# Designing a minibinder against the KH-like domain of Der

The target is the KH-like domain of the GTPase Der from Bifidobacterium longum.

Target sequence: QRIPTGKLNAFLGKIQAAHPHPLRGGKQPRILFATQASTRPPRFVIFATGFLEHGYRRYIERSLREEFGFEGTPIQISVNIRE

Starting minibinder, 68 residues: NEEEERDELIDRIAELLQRIYAQYERRGASEEEFDRFFRLADRARRAIDQDIGDLERVFAIAERMLAQ

The two are predicted to dock like this:
């Protein structure tokens, strides 16, 4: 229901290592820190170094559902960027 | 226990970071302020895997930023 922040960030680090974001203009967007801002629906706020493409956001979403049991649940992801 | 205390501190840091970012957006913080914020966010992530002293330092910095 609510993921401890330490576990959330460790997991997001794992999935980034397994499947890094594609380069964008010679740079690789990276997730710096993530929080779960709400539980109904689960909403995650991500601070990142660049724009996360739609396919990568879906990868994050699928990964979270599979790992933490949100299958069948809408997940909201907000990304705050500093390039 | 120690693991619970660590998790609670990490969650408190996360709350502070969200509040700082919201404040920065509302008041139109400077480029330098946003750069420092994102560096702090990166440091917070790294501190999760390190000793509690690193987390405490991140927490103190976050509190100072929010007070500004």
């Amino acid at each position: 229901q609510r993921i401890p922040t330490g576990k959330l960030n460790a997991f997001l680090g794992k999935i980034q290592a397994a499947h890094p974001h594609p380069l964008r203009g010679g740079k690789q967007p990276r997730i710096l820190f993530a929080t779960q801002a709400s539980t109904r629906p689960p909403r995650f706020v991500i601070f990142a170094t660049g724009f996360l493409e739609h396919g990568y956001r879906r990868y994050i979403e699928r990964s979270l559902r599979e790992e933490f049991g949100f299958e069948g649940t809408p997940i909201q992801i907000s990304v705050n960027i500093r390039e | 226990n120690e693991e619970e205390e660590r998790d609670e501190l990490i969650d408190r840091i996360a709350e502070l970071l969200q509040r700082i970012y919201a404040q920065y957006e509302r008041r139109g913080a400077s480029e330098e302020e946003f750069d420092r914020f994102f560096r702090l966010a990166d440091r917070a992530r790294r501190a999760i895997d390190q000793d509690i002293g690193d987390l405490e330092r991140v927490f103190a910095i976050a509190e100072r930023m929010l007070a500004q």

All the structures and binding outcomes described here are predicted by computation, and none has been measured.

1. The first candidate carries I48Q, in helix 2 of the binder, and scores far below the starting design. The isoleucine rests against target G6 and N9, both in a helix. Glutamine hydrogen-bonds to N9 but leaves G6, and elsewhere binder Q18 and E31 lose their hydrogen bonds to target T35 and R82. The new polar contact seems not to cover those losses, and the starting design remains the running best.

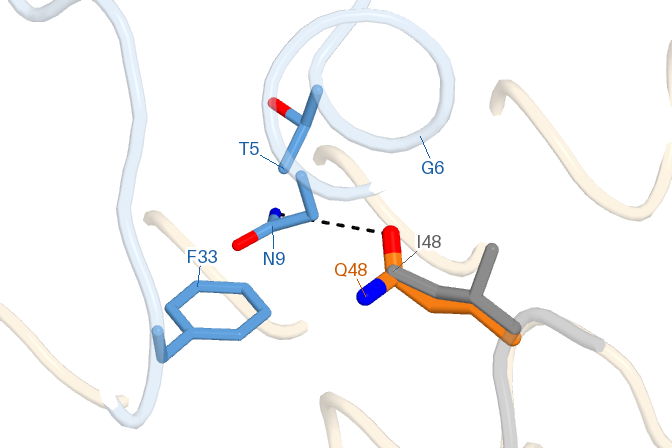
I48Q beside target T5, G6, N9 and F33, with the old side chain in gray, the new one in orange and target residues in blue. Only one of the repeated predictions is pictured each time, with dashes for its possible hydrogen bonds; the text follows the consensus of the predictions, so the two can differ.

2. Q50E, in a binder loop, is a predicted loss. The mutation adds a negative charge, but neither side chain holds a lasting contact with the target. The only difference at the interface is that binder I48 now reaches target F33, so the contacts do not explain this result.

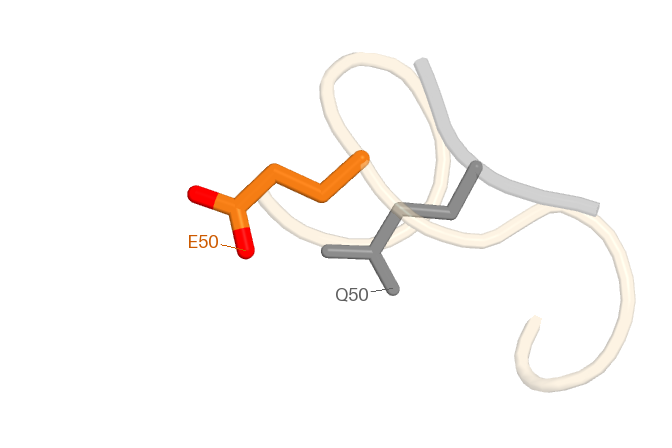
Q50E, with no target residue near enough to be drawn.

3. With F38S in helix 2, predicted binding is much weaker. The phenylalanine lies across target L32, F47, N80, I81 and R82, a patch formed mostly by strands, whereas serine only grazes L32. A salt bridge appears between binder D42 and target R30, but it is probably a poor exchange for uncovering so much nonpolar surface.

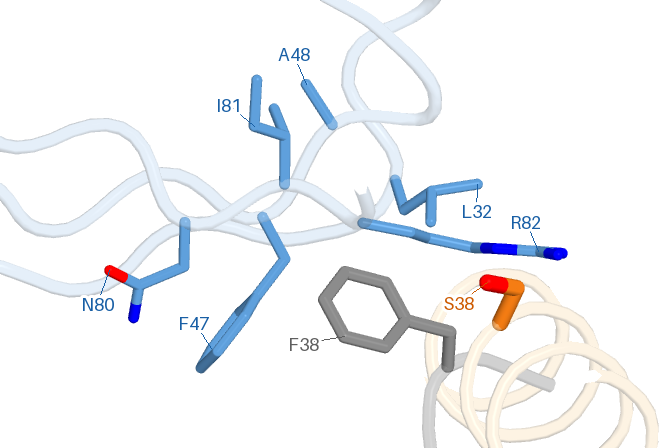
F38S among target L32, F47, A48, N80, I81 and R82.

4. Combining L17F in helix 1 with F38W and I48Q in helix 2 gives a predicted gain, and all three pass into the running best. Binder F17 keeps the leucine's contact with target F33 and adds F47. Binder W38 covers the phenylalanine's patch and extends to target A48, while binder Q48 hydrogen-bonds to target N9 and touches F33. Since I48Q alone fares badly, the larger aromatic surfaces are the likelier source of the gain, though neither is tested on its own.

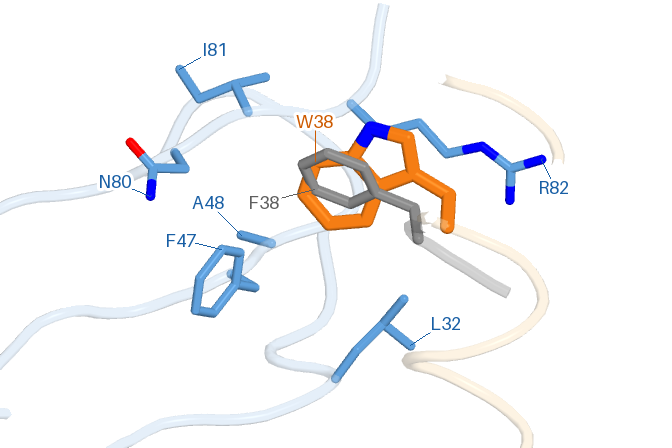
F38W with target L32, F47, A48, N80, I81 and R82.

5. Y21W, in helix 1, scores below the running best. Tryptophan sits against target F47 and N80 as tyrosine does, and even adds a hydrogen bond to N80. However, the salt bridge from binder D35 to target R82 disappears, so fitting the larger ring may disturb the neighbouring contacts. Y21 stays.

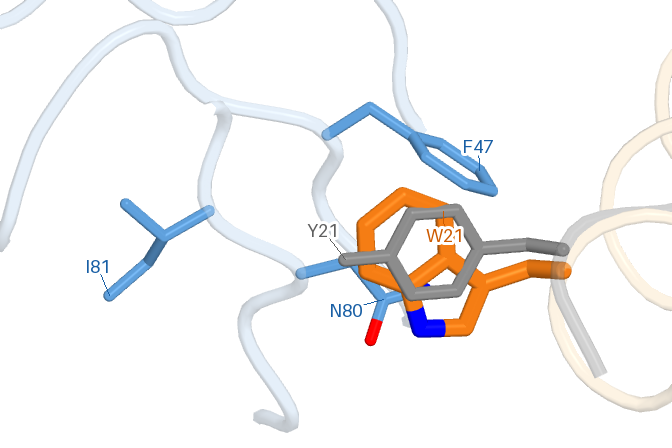
Y21W next to target F47, N80 and I81.

6. The helix 1 mutation F17I brings a large predicted loss. Isoleucine still reaches target F33 and F47, but other contacts slip: binder I10 leaves target G6, binder D11 loses its salt bridge to target R2, and binder W38 leaves target A48. A flat ring plausibly seats the helix against the aromatic pair better than a shorter, β-branched side chain can.

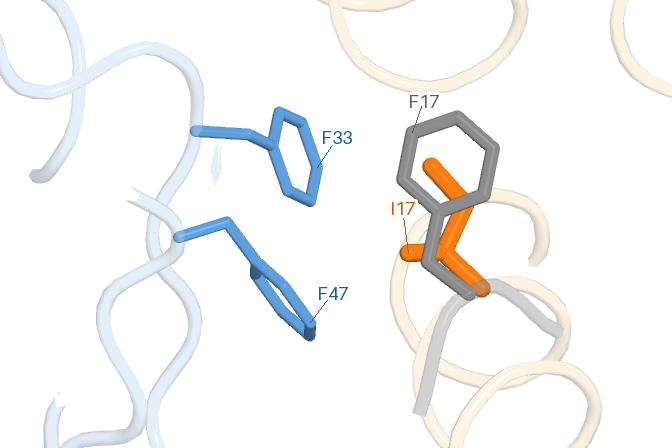
F17I against target F33 and F47.

7. A candidate with D11I and F17L in helix 1 and R45W in helix 2 scores far below the running best. Before mutation, binder D11 pairs with target R2 and hydrogen-bonds to T5, binder F17 meets target F33 and F47, and binder R45 lies on target L32, near the like charge of R30. The mutant cannot be placed reliably on the target, so there are no new contacts to interpret and no single mutation to blame.

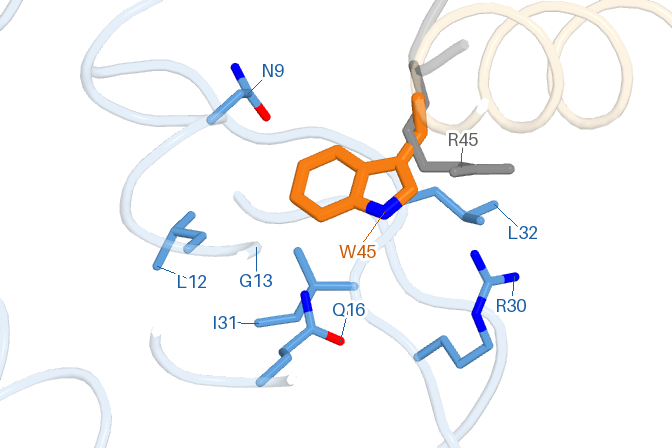
R45W with target N9, L12, G13, Q16, R30, I31 and L32.

8. Predicted binding is far weaker with Q18W, in helix 1. Glutamine lies against T35 on a target strand. Tryptophan gives that up for target A37, and binder W38 loses touch with target A48. The rigid indole may simply be too bulky to settle over T35.

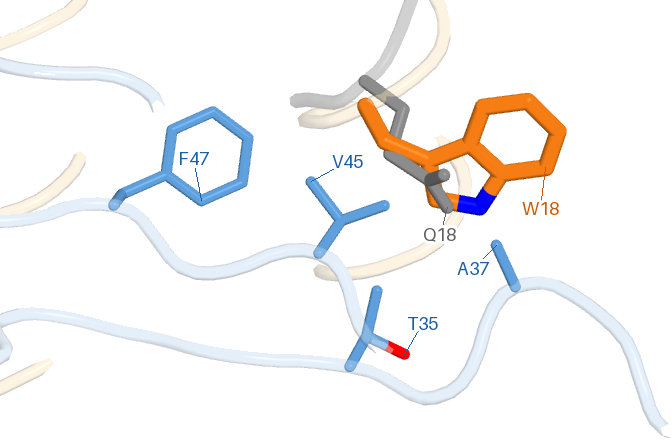
Q18W near target T35, A37, V45 and F47.

9. Q18H in helix 1, together with D35N and R45E in helix 2, produces a large predicted loss. Much of the local chemistry looks attractive: binder H18 hydrogen-bonds to target T35 and reaches V45 and F47, and binder E45 replaces a like-charge approach to target R30 with a salt bridge. Against that, binder N35 lets go of target R82, and binder D11 no longer pairs with target R2. The lost salt bridges may outweigh the additions, but the mutations cannot be judged separately.

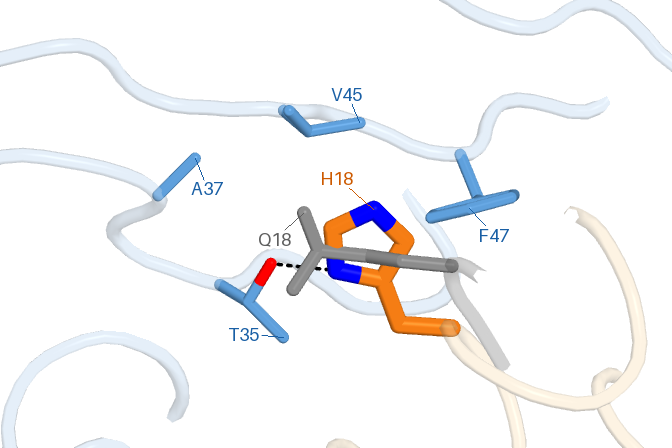
Q18H alongside target T35, A37, V45 and F47.

10. With A14G and Y21P in helix 1 and L40V in helix 2, the candidate scores far below the running best. Glycine only brushes target F33 and T35, where alanine sits snugly. Proline loses target N80 and hardly reaches F47, while binder position 40 has no stable target contact either way. Proline is a natural suspect, since it removes a ring and tends to break helices, but this candidate does not isolate it.

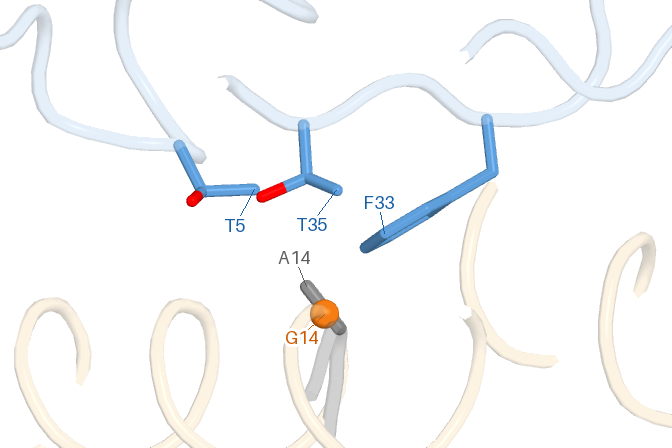
A14G with target T5, F33 and T35.

11. A14G alone yields a predicted gain and joins the running best. Contact with target F33 and T35 again fades, binder Q18 picks up target A37, and binder Q48 loses its hydrogen bond to target N9. These changes offer no clear explanation, although removing the methyl group might let helix 1 settle differently on the strands. The previous candidate's loss now points to Y21P, L40V or both.

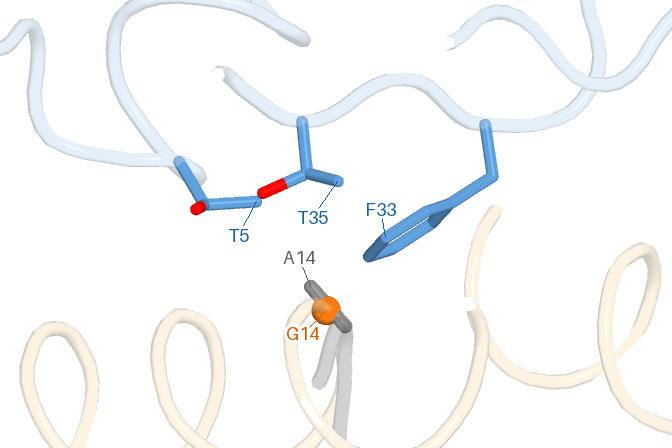
A14G as a single mutation, beside target T5, F33 and T35.

12. Y21V makes predicted binding much weaker. From its place in helix 1, valine still touches target F47 but falls short of N80, which tyrosine also covers. No other contact changes, so the shorter reach is a likely cause, perhaps compounded by valine's modest preference for helices.

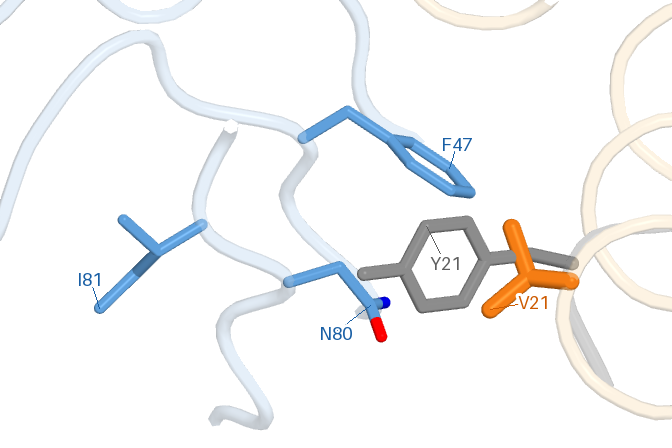
Y21V facing target F47, N80 and I81.

13. D11H, in helix 1, comes out as a predicted loss. Aspartate forms a salt bridge with R2, in a target loop, and hydrogen-bonds to both the side chain and backbone of target T5. Histidine keeps only the side-chain bond. A new hydrogen bond from binder D7 to the backbone of target G6 apparently does not replace what the compact carboxylate provides.

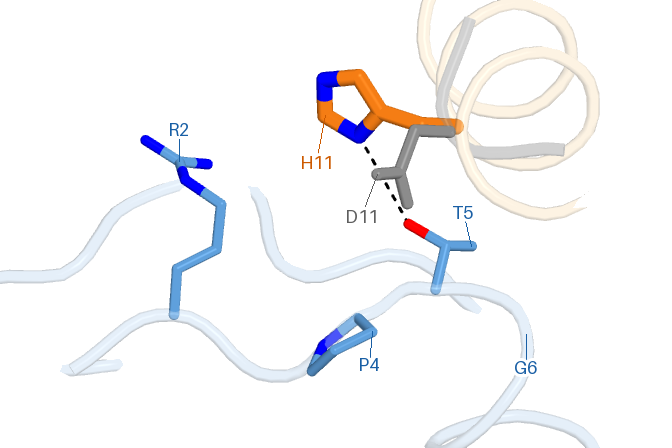
D11H with target R2, P4, T5 and G6.

14. The combination of I10Q in helix 1 with D35N and W38H in helix 2 scores far below the running best. Binder Q10 stays on target T5 and hydrogen-bonds to the backbone of G6. Binder N35 loses the salt bridge to target R82, although binder E31 takes one up. Of the tryptophan's broad patch, binder H38 retains only target L32. That retreat resembles F38S and may well dominate, though the other mutations could contribute.

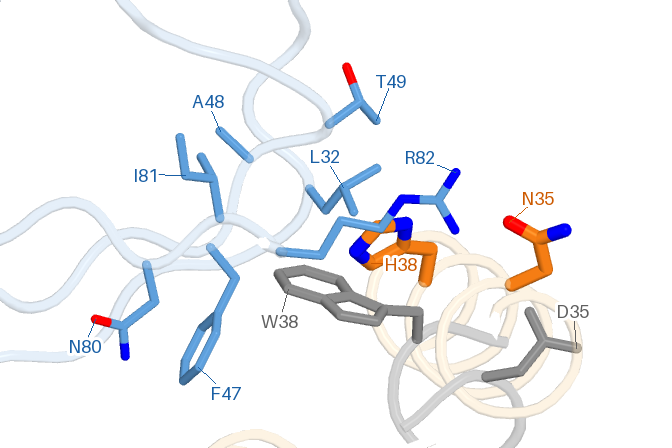
W38H and D35N among target L32, F47, A48, T49, N80, I81 and R82.

15. Predicted binding is weaker when D11E accompanies F17L and W38F, which restore the starting residues at those positions. Binder E11 keeps the hydrogen bonds to target T5 and touches P4, but loses the salt bridge to R2 despite its unchanged charge. Binder L17 gives up target F47, and binder F38 gives up target A48. Each conservative mutation sheds a contact, and any of them could account for the decline.

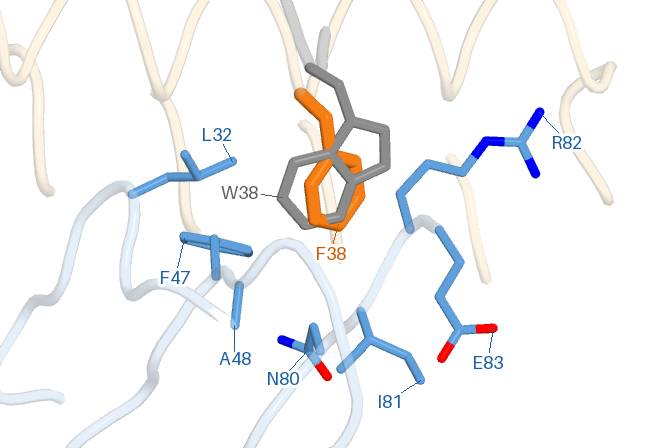
W38F with target L32, F47, A48, N80, I81, R82 and E83.

16. I10V, in helix 1, scores about level with the running best and is not carried forward. Isoleucine contacts target T5 and G6, while valine contacts T5 and F33. The position appears to tolerate a slightly smaller hydrophobic side chain, with one neighbour traded for another.

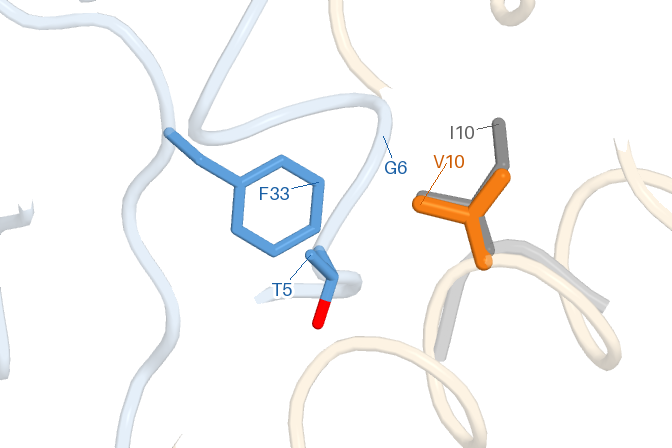
I10V near target T5, G6 and F33.

17. With Q18L in helix 1, predicted binding is stronger, and this candidate becomes the running best. Leucine keeps the glutamine's contacts with target T35 and A37 and adds V45 and F47. This largely nonpolar stretch of the strands seems to suit a medium-sized aliphatic side chain. Fit presumably matters as well as hydrophobicity, since tryptophan in an earlier background reaches only A37.

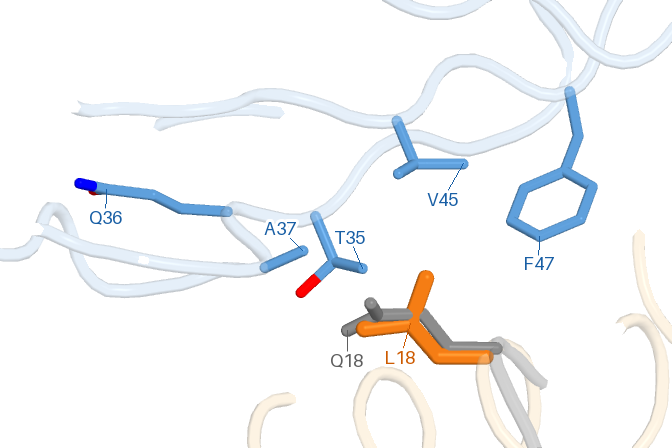
Q18L over target T35, A37, V45 and F47.

18. Y21V, now tried with L18 in place, is a predicted loss. As before, valine holds on to target F47 and loses N80. The leucine's added contact with F47, from one helical turn away, does not appear to make the tyrosine's reach dispensable, and Y21 stays.

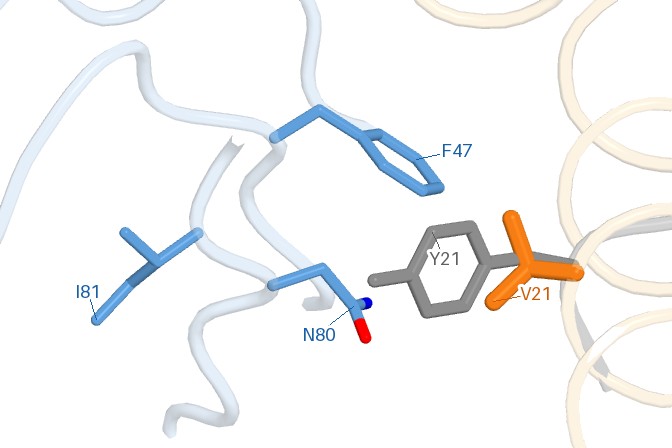
Y21V beside target F47, N80 and I81.

The best design overall is candidate 17, which carries A14G, L17F, Q18L, F38W and I48Q. It scores far above the starting design, and its interface is predicted with confidence.

Final sequence: NEEEERDELIDRIGELFLRIYAQYERRGASEEEFDRFWRLADRARRAQDQDIGDLERVFAIAERMLAQ

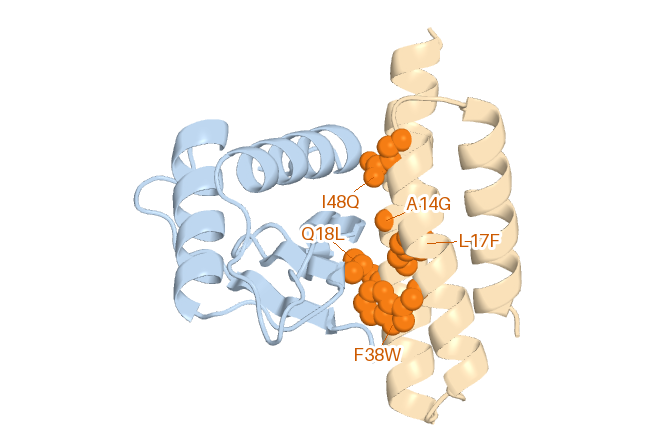
The final complex, with the target in pale blue, the binder in pale orange and the side chains that differ from the start as orange spheres.

The predictions favor a binder that covers the target's strands around L32, F33 and F47 with well-fitted hydrophobic side chains. That means a large aromatic at binder position 38, tryptophan in the best design, with phenylalanine at 17 spanning target F33 and F47. Leucine suits binder position 18, over target T35, A37, V45 and F47, and tyrosine at binder position 21 extends the cover to target N80. On the binder, glycine is preferred to alanine at 14, and either isoleucine or valine serves at 10.

Around this core, the favored designs keep binder D11 paired with target R2 and T5, and binder D35 with target R82, although D35 is only ever mutated in combination. Binder Q48 lies against target N9, but it arrives with other mutations and has no demonstrated benefit of its own.

The predictions argue against small or polar replacements at binder position 38, isoleucine at 17, valine at 21, tryptophan at 18 or 21, and giving up the aspartate at 11. They also caution against trusting a new hydrogen bond or salt bridge that comes at the expense of existing packing or charge pairs.